Interviewer: Our starting design is an antibody Fv against a DUF4440 domain-containing protein from Pseudomonas.

The target sequence is: MELSDHLLMLERQLQQAEVRADRQLLDALLADDFLEFGASGGRWNKAQVLQSLPQQDFIERSISEFSLQPLAADLAQVTYLCHNAAAGGRAAGSAWRSSLWRCREGRWQMLFHQGTPRPGA

The starting Fv is: VH: QVQLVQSGAEVKKPGSSVKVSCKASGYTFSVYQISWVRQAPGQGLEYLGYIIPGLNEINYNEKFKGRVTITADKSTSTAYMELSSLRSEDTAVYYCARSNDPSSSDNAFGVWGQGTMVTVSS VL: DVVMTQSPLSLPVTLGQPASISCRSSQSLLLDNGKASLNWFQQRPGQSPRRLIYKGSNRDSGVPDRFSGSGSGTDFTLKISRVEAEDVGVYYCMQRFFLPYTFGQGTKLEIK

With residues numbered sequentially along each chain, how does it sit?

Designer: The heavy-chain loops meet the target's helices and its strand residue Arg107. The light-chain loops gather around target Arg104 and the loop residues Glu105 and Gly106. All structures and changes in binding here come from computation, not measurement. Each variant is compared with the template, the best design so far.

Interviewer: What does light-chain p.Ser37Ile do in CDR-L1?

Designer: It is predicted to diminish binding sharply. Serine lies against target Glu105 and hydrogen-bonds to it, while the variant has no reliable pose. Isoleucine's bulk and lack of a hydroxyl may both matter.

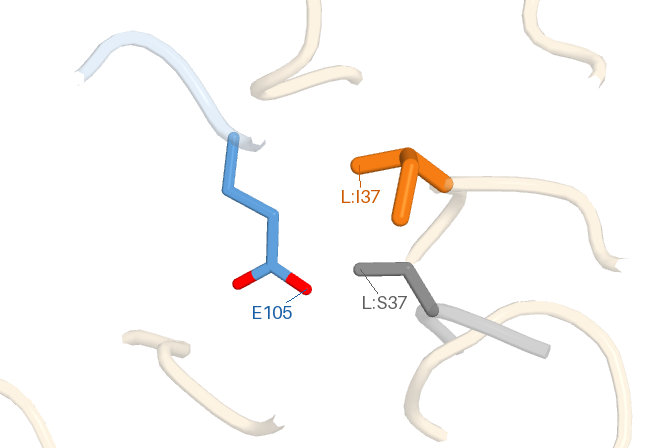
Light-chain p.Ser37Ile beside target Glu105, with the old side chain gray, the new one orange and the target blue. Dashes in these pictures mark polar contacts in a single prediction; the text goes by what most predictions agree on, which may be fewer bonds.

Interviewer: And light-chain p.Phe97Leu, in CDR-L3?

Designer: That ranks far worse. Phenylalanine only grazes target Glu105 and Gly106, yet with leucine the Fv cannot be placed confidently. Such faint contacts don't explain the loss.

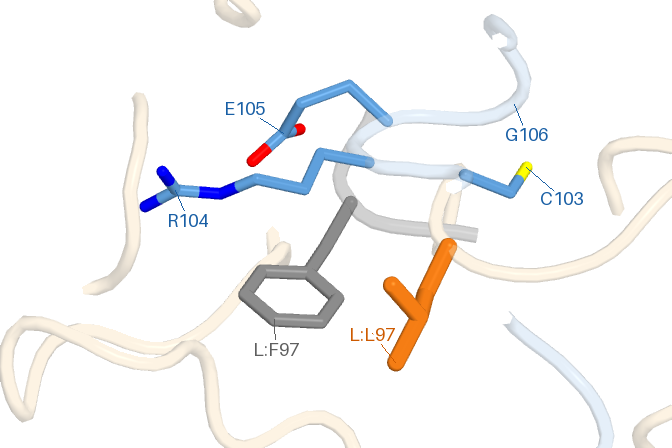
Light-chain p.Phe97Leu near target Arg104, Glu105 and Gly106.

Interviewer: How about heavy-chain p.Val31Ile, in CDR-H1?

Designer: It is a much poorer predicted binder. Valine rests on the target's helical Gln24 and Leu25, and isoleucine leaves the pose uncertain. There may be no room for an extra carbon.

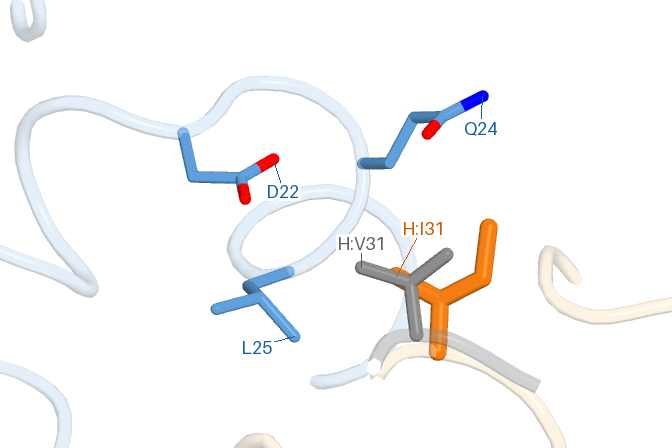
Heavy-chain p.Val31Ile with target Asp22, Gln24 and Leu25.

Interviewer: And heavy-chain p.Val31Ala at the same position?

Designer: This is a predicted gain and becomes the template. Alanine keeps the packing on target Gln24 and gives up Leu25. Together with isoleucine's result, that suggests a smaller side chain fits this helix more comfortably.

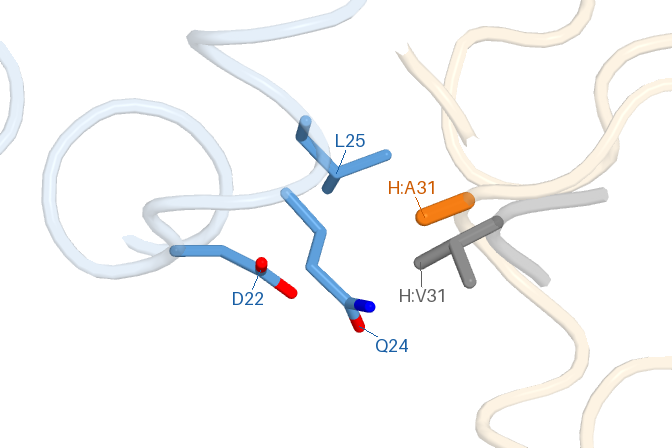
Heavy-chain p.Val31Ala with target Asp22, Gln24 and Leu25.

Interviewer: What happens with heavy-chain p.Asn107Asp, in CDR-H3?

Designer: It ranks worse. Asparagine brushes target Glu105, whereas aspartate holds no lasting contact, although heavy-chain Thr28 gains packing on target Gln24. The new negative charge may be repelled by the glutamate.

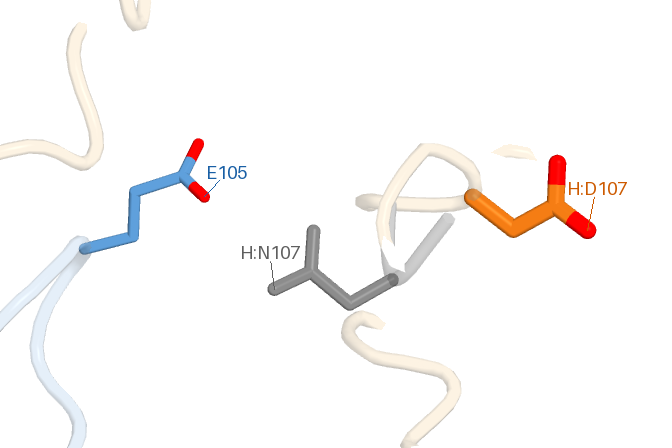
Heavy-chain p.Asn107Asp near target Glu105.

Interviewer: Back in CDR-L1, what about light-chain p.Ser37Asn?

Designer: A large predicted loss. Serine's hydrogen bond to target Glu105 gives way to an uncertain pose. Asparagine can donate hydrogen bonds too, so polarity seems insufficient. Like isoleucine, it may simply be too big.

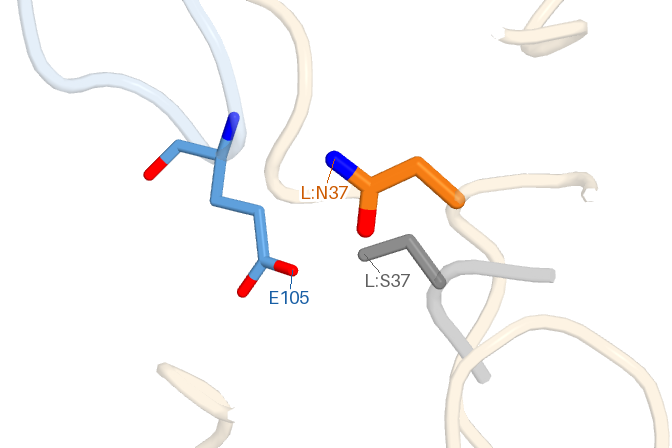
Light-chain p.Ser37Asn beside target Glu105.

Interviewer: How does light-chain p.Tyr101Gly fare in CDR-L3?

Designer: It ranks much worse. Tyrosine hydrogen-bonds to the backbone of target Glu105 in the starting design, though it only skims that residue in this template. Glycine loses the contact, and a new backbone hydrogen bond between light-chain Arg96 and target Gly106 doesn't compensate. Removing the ring may loosen the antibody loop.

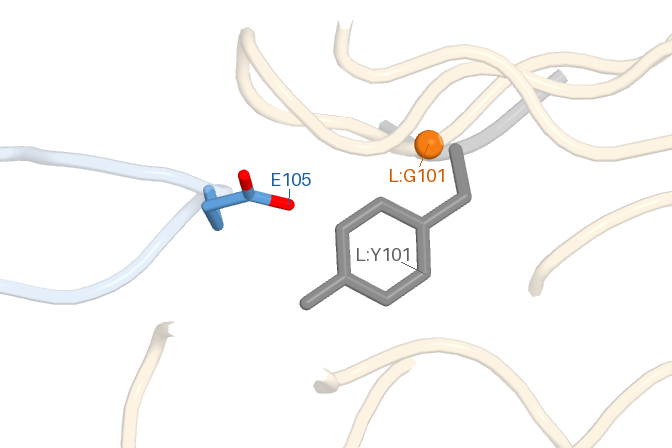
Light-chain p.Tyr101Gly near target Glu105.

Interviewer: What of heavy-chain p.Pro102Ser, in CDR-H3?

Designer: Predicted binding diminishes greatly. Proline leans on target Gln24, and the serine variant finds no convincing placement. Proline restricts the backbone, so serine may cost both packing and loop shape.

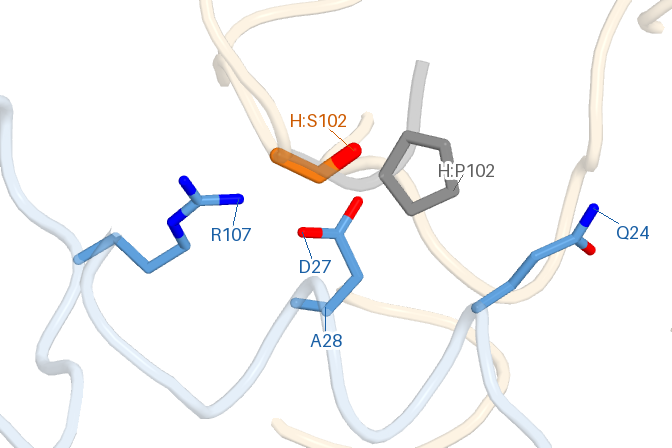
Heavy-chain p.Pro102Ser with target Gln24, Asp27, Ala28 and Arg107.

Interviewer: And light-chain p.Asp32Trp, in CDR-L1?

Designer: That makes a far poorer predicted binder. Aspartate forms a salt bridge with target Arg104. Bulky, neutral tryptophan cannot replace that charge pairing, which probably explains why no dependable pose emerges.

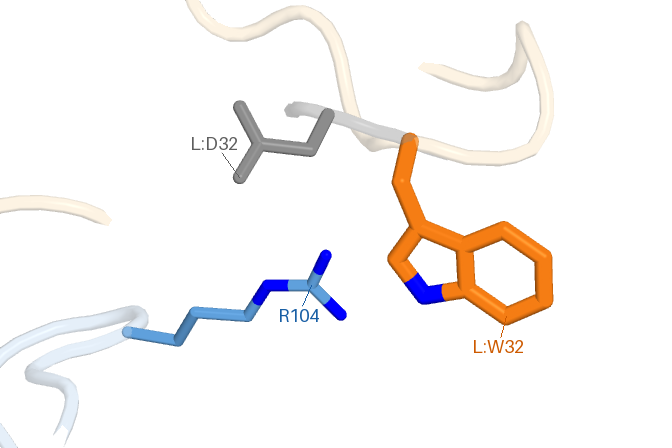
Light-chain p.Asp32Trp, laid onto the template's pose, near target Arg104.

Interviewer: What does heavy-chain p.Gln33Trp do in CDR-H1?

Designer: It brings a steep predicted loss. Glutamine sits just within reach of target Arg107, and with tryptophan the complex is poorly defined. Aromatic rings can stack on arginine, but this site may lack the space.

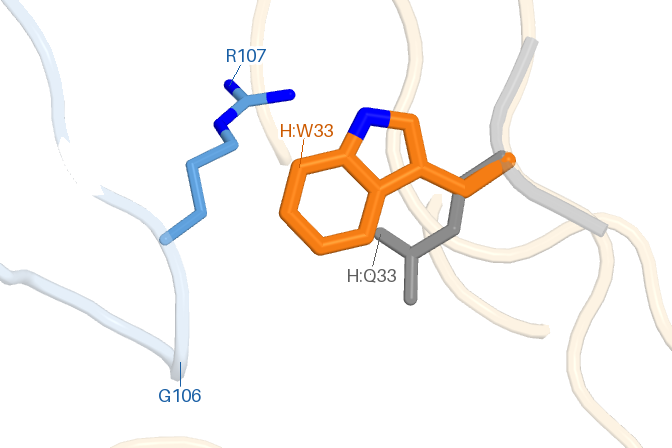
Heavy-chain p.Gln33Trp with target Gly106 and Arg107.

Interviewer: How about heavy-chain p.Gly54Val, in CDR-H2?

Designer: The variant ranks far worse. Glycine lightly touches target Gln13, Val19 and Leu25, while valine yields no trustworthy pose. A branched side chain could crowd that helical surface or strain the antibody's turn.

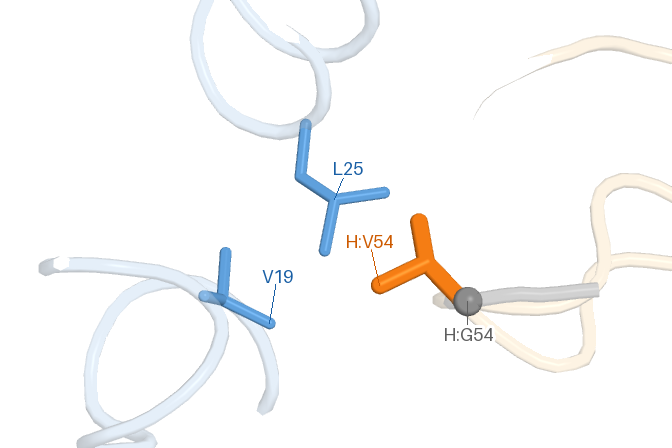
Heavy-chain p.Gly54Val, laid onto the template's pose, near target Val19 and Leu25.

Interviewer: And heavy-chain p.Asp106Ser, in CDR-H3?

Designer: It is predicted to boost binding, and joins heavy-chain Ala31 in the template. Neither aspartate nor serine contacts the target consistently. Heavy-chain Thr28 picks up packing on target Gln24, but that also happens in the poorer heavy-chain p.Asn107Asp variant, so the contacts leave this gain unexplained.

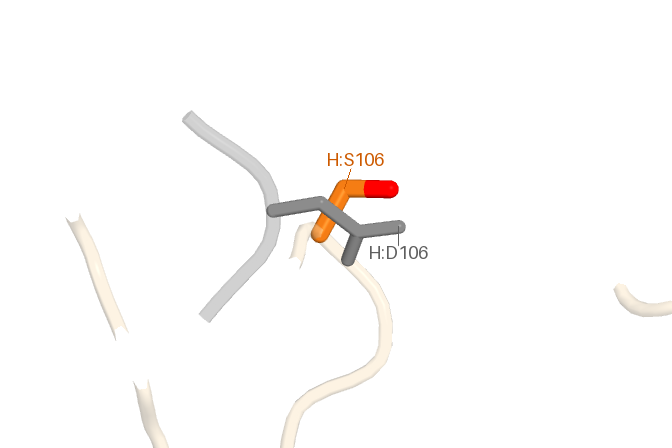
Heavy-chain p.Asp106Ser, with no target residue close enough to draw.

Interviewer: In the same loop, what about heavy-chain p.Ser103Tyr?

Designer: The predicted loss is large. Serine makes glancing contact with target Asp27, and tyrosine leaves the Fv's position in doubt. The ring may be too big for that gap.

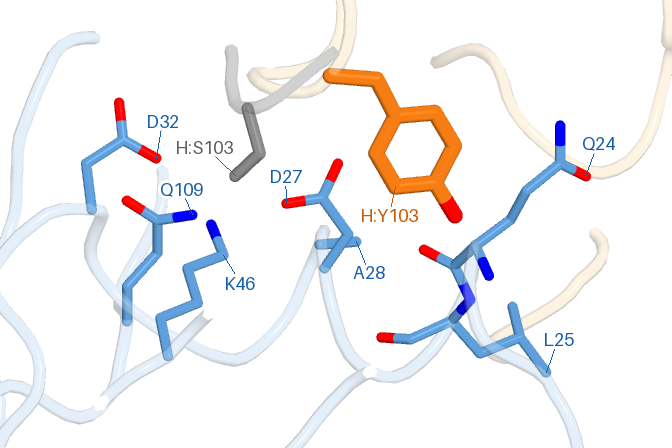
Heavy-chain p.Ser103Tyr among target residues including Gln24, Asp27, Lys46 and Gln109.

Interviewer: What comes of heavy-chain p.Ile52Asp, in CDR-H2?

Designer: A much poorer predicted binder. Isoleucine packs against target Arg107. One might expect aspartate to form a salt bridge there, but no credible pose appears. This position seems to need nonpolar bulk, and heavy-chain Glu57 already pairs with that arginine's charge.

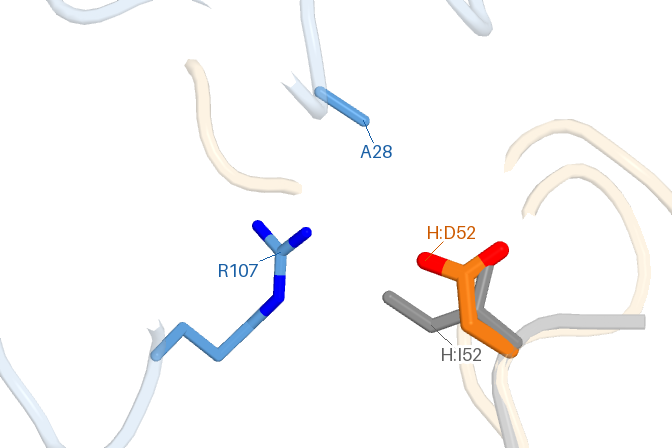
Heavy-chain p.Ile52Asp, laid onto the template's pose, near target Ala28 and Arg107.

Interviewer: Returning to CDR-H3, how does heavy-chain p.Pro102Lys fare?

Designer: It ranks far worse. In this template proline just brushes target Gln109. Lysine reaches target Asp27, Arg107 and Gln109 only faintly, and light-chain Arg96 loses its salt bridge to target Glu105. As with serine, losing proline's stiffness may be the problem.

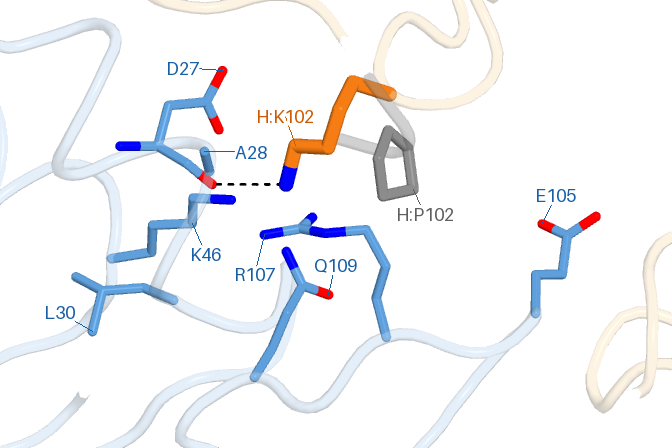
Heavy-chain p.Pro102Lys among target residues including Asp27, Glu105, Arg107 and Gln109.

Interviewer: And light-chain p.Leu99Arg, in CDR-L3?

Designer: That is predicted to diminish binding severely. Leucine covers target Gly106, while the arginine variant has no clear placement. Glycine's exposed backbone probably suits a nonpolar partner, and target Arg107 next door may repel a positive charge.

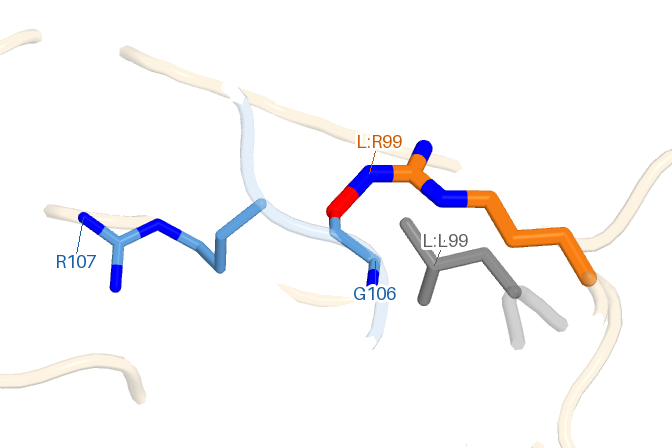
Light-chain p.Leu99Arg with target Gly106 and Arg107.

Interviewer: What about its neighbor, light-chain p.Phe98Gln?

Designer: It is a better predicted binder and becomes the template. Phenylalanine has no persistent target contact, whereas glutamine grazes target Gly106, and light-chain Tyr101 regains its hydrogen bond to the backbone of target Glu105. The benefit may be indirect, through how the loop settles.

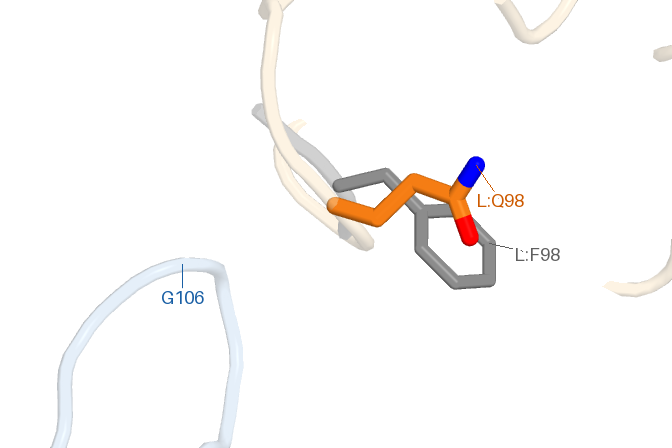
Light-chain p.Phe98Gln near target Gly106.

Interviewer: Which design ranks best overall?

Designer: The one combining heavy-chain p.Val31Ala and p.Asp106Ser with light-chain p.Phe98Gln. With these substitutions it ranks far better than the start, and its interface is predicted with confidence.

Its sequence is: VH: QVQLVQSGAEVKKPGSSVKVSCKASGYTFSAYQISWVRQAPGQGLEYLGYIIPGLNEINYNEKFKGRVTITADKSTSTAYMELSSLRSEDTAVYYCARSNDPSSSSNAFGVWGQGTMVTVSS VL: DVVMTQSPLSLPVTLGQPASISCRSSQSLLLDNGKASLNWFQQRPGQSPRRLIYKGSNRDSGVPDRFSGSGSGTDFTLKISRVEAEDVGVYYCMQRFQLPYTFGQGTKLEIK

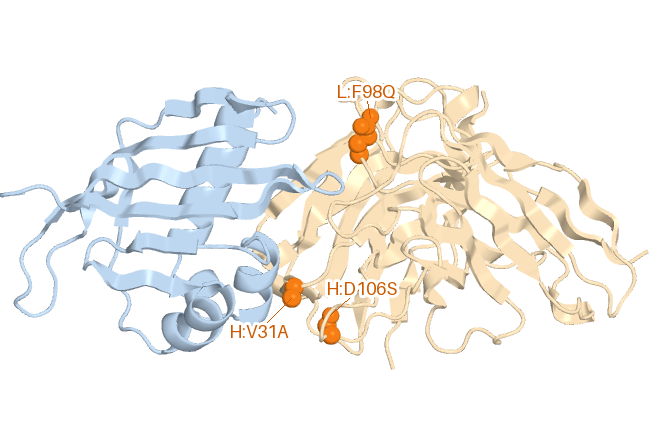
The whole final complex, with the target pale blue, the binder pale orange and side chains that differ from the start as orange spheres.

Interviewer: So what does this target want from a binder?

Designer: On the light-chain side, the predictions favor an acid, Asp32, for target Arg104, and a nonpolar Leu99 over target Gly106. Around target Glu105 they favor packing from Leu31, a small hydroxyl at Ser37, and Tyr101 bonding to the backbone.

On the heavy-chain side, they favor nonpolar Ile52 and acidic Glu57 at target Arg107. Glu57 also lies against target His6 and Leu10, while Leu55 covers target Val19, Leu25 and Leu29 and makes a backbone hydrogen bond to target Gln13, though no variant tests either position. Small Ala31 suits target Gln24.

With little or no direct contact, heavy-chain Ser106 and light-chain Gln98 are preferred, as is keeping heavy-chain Pro102 and light-chain Phe97. The predictions disfavor an acid at heavy-chain position 52 or 107, arginine at light-chain position 99, and extra bulk at light-chain position 37 or heavy-chain positions 31, 33, 54 and 103.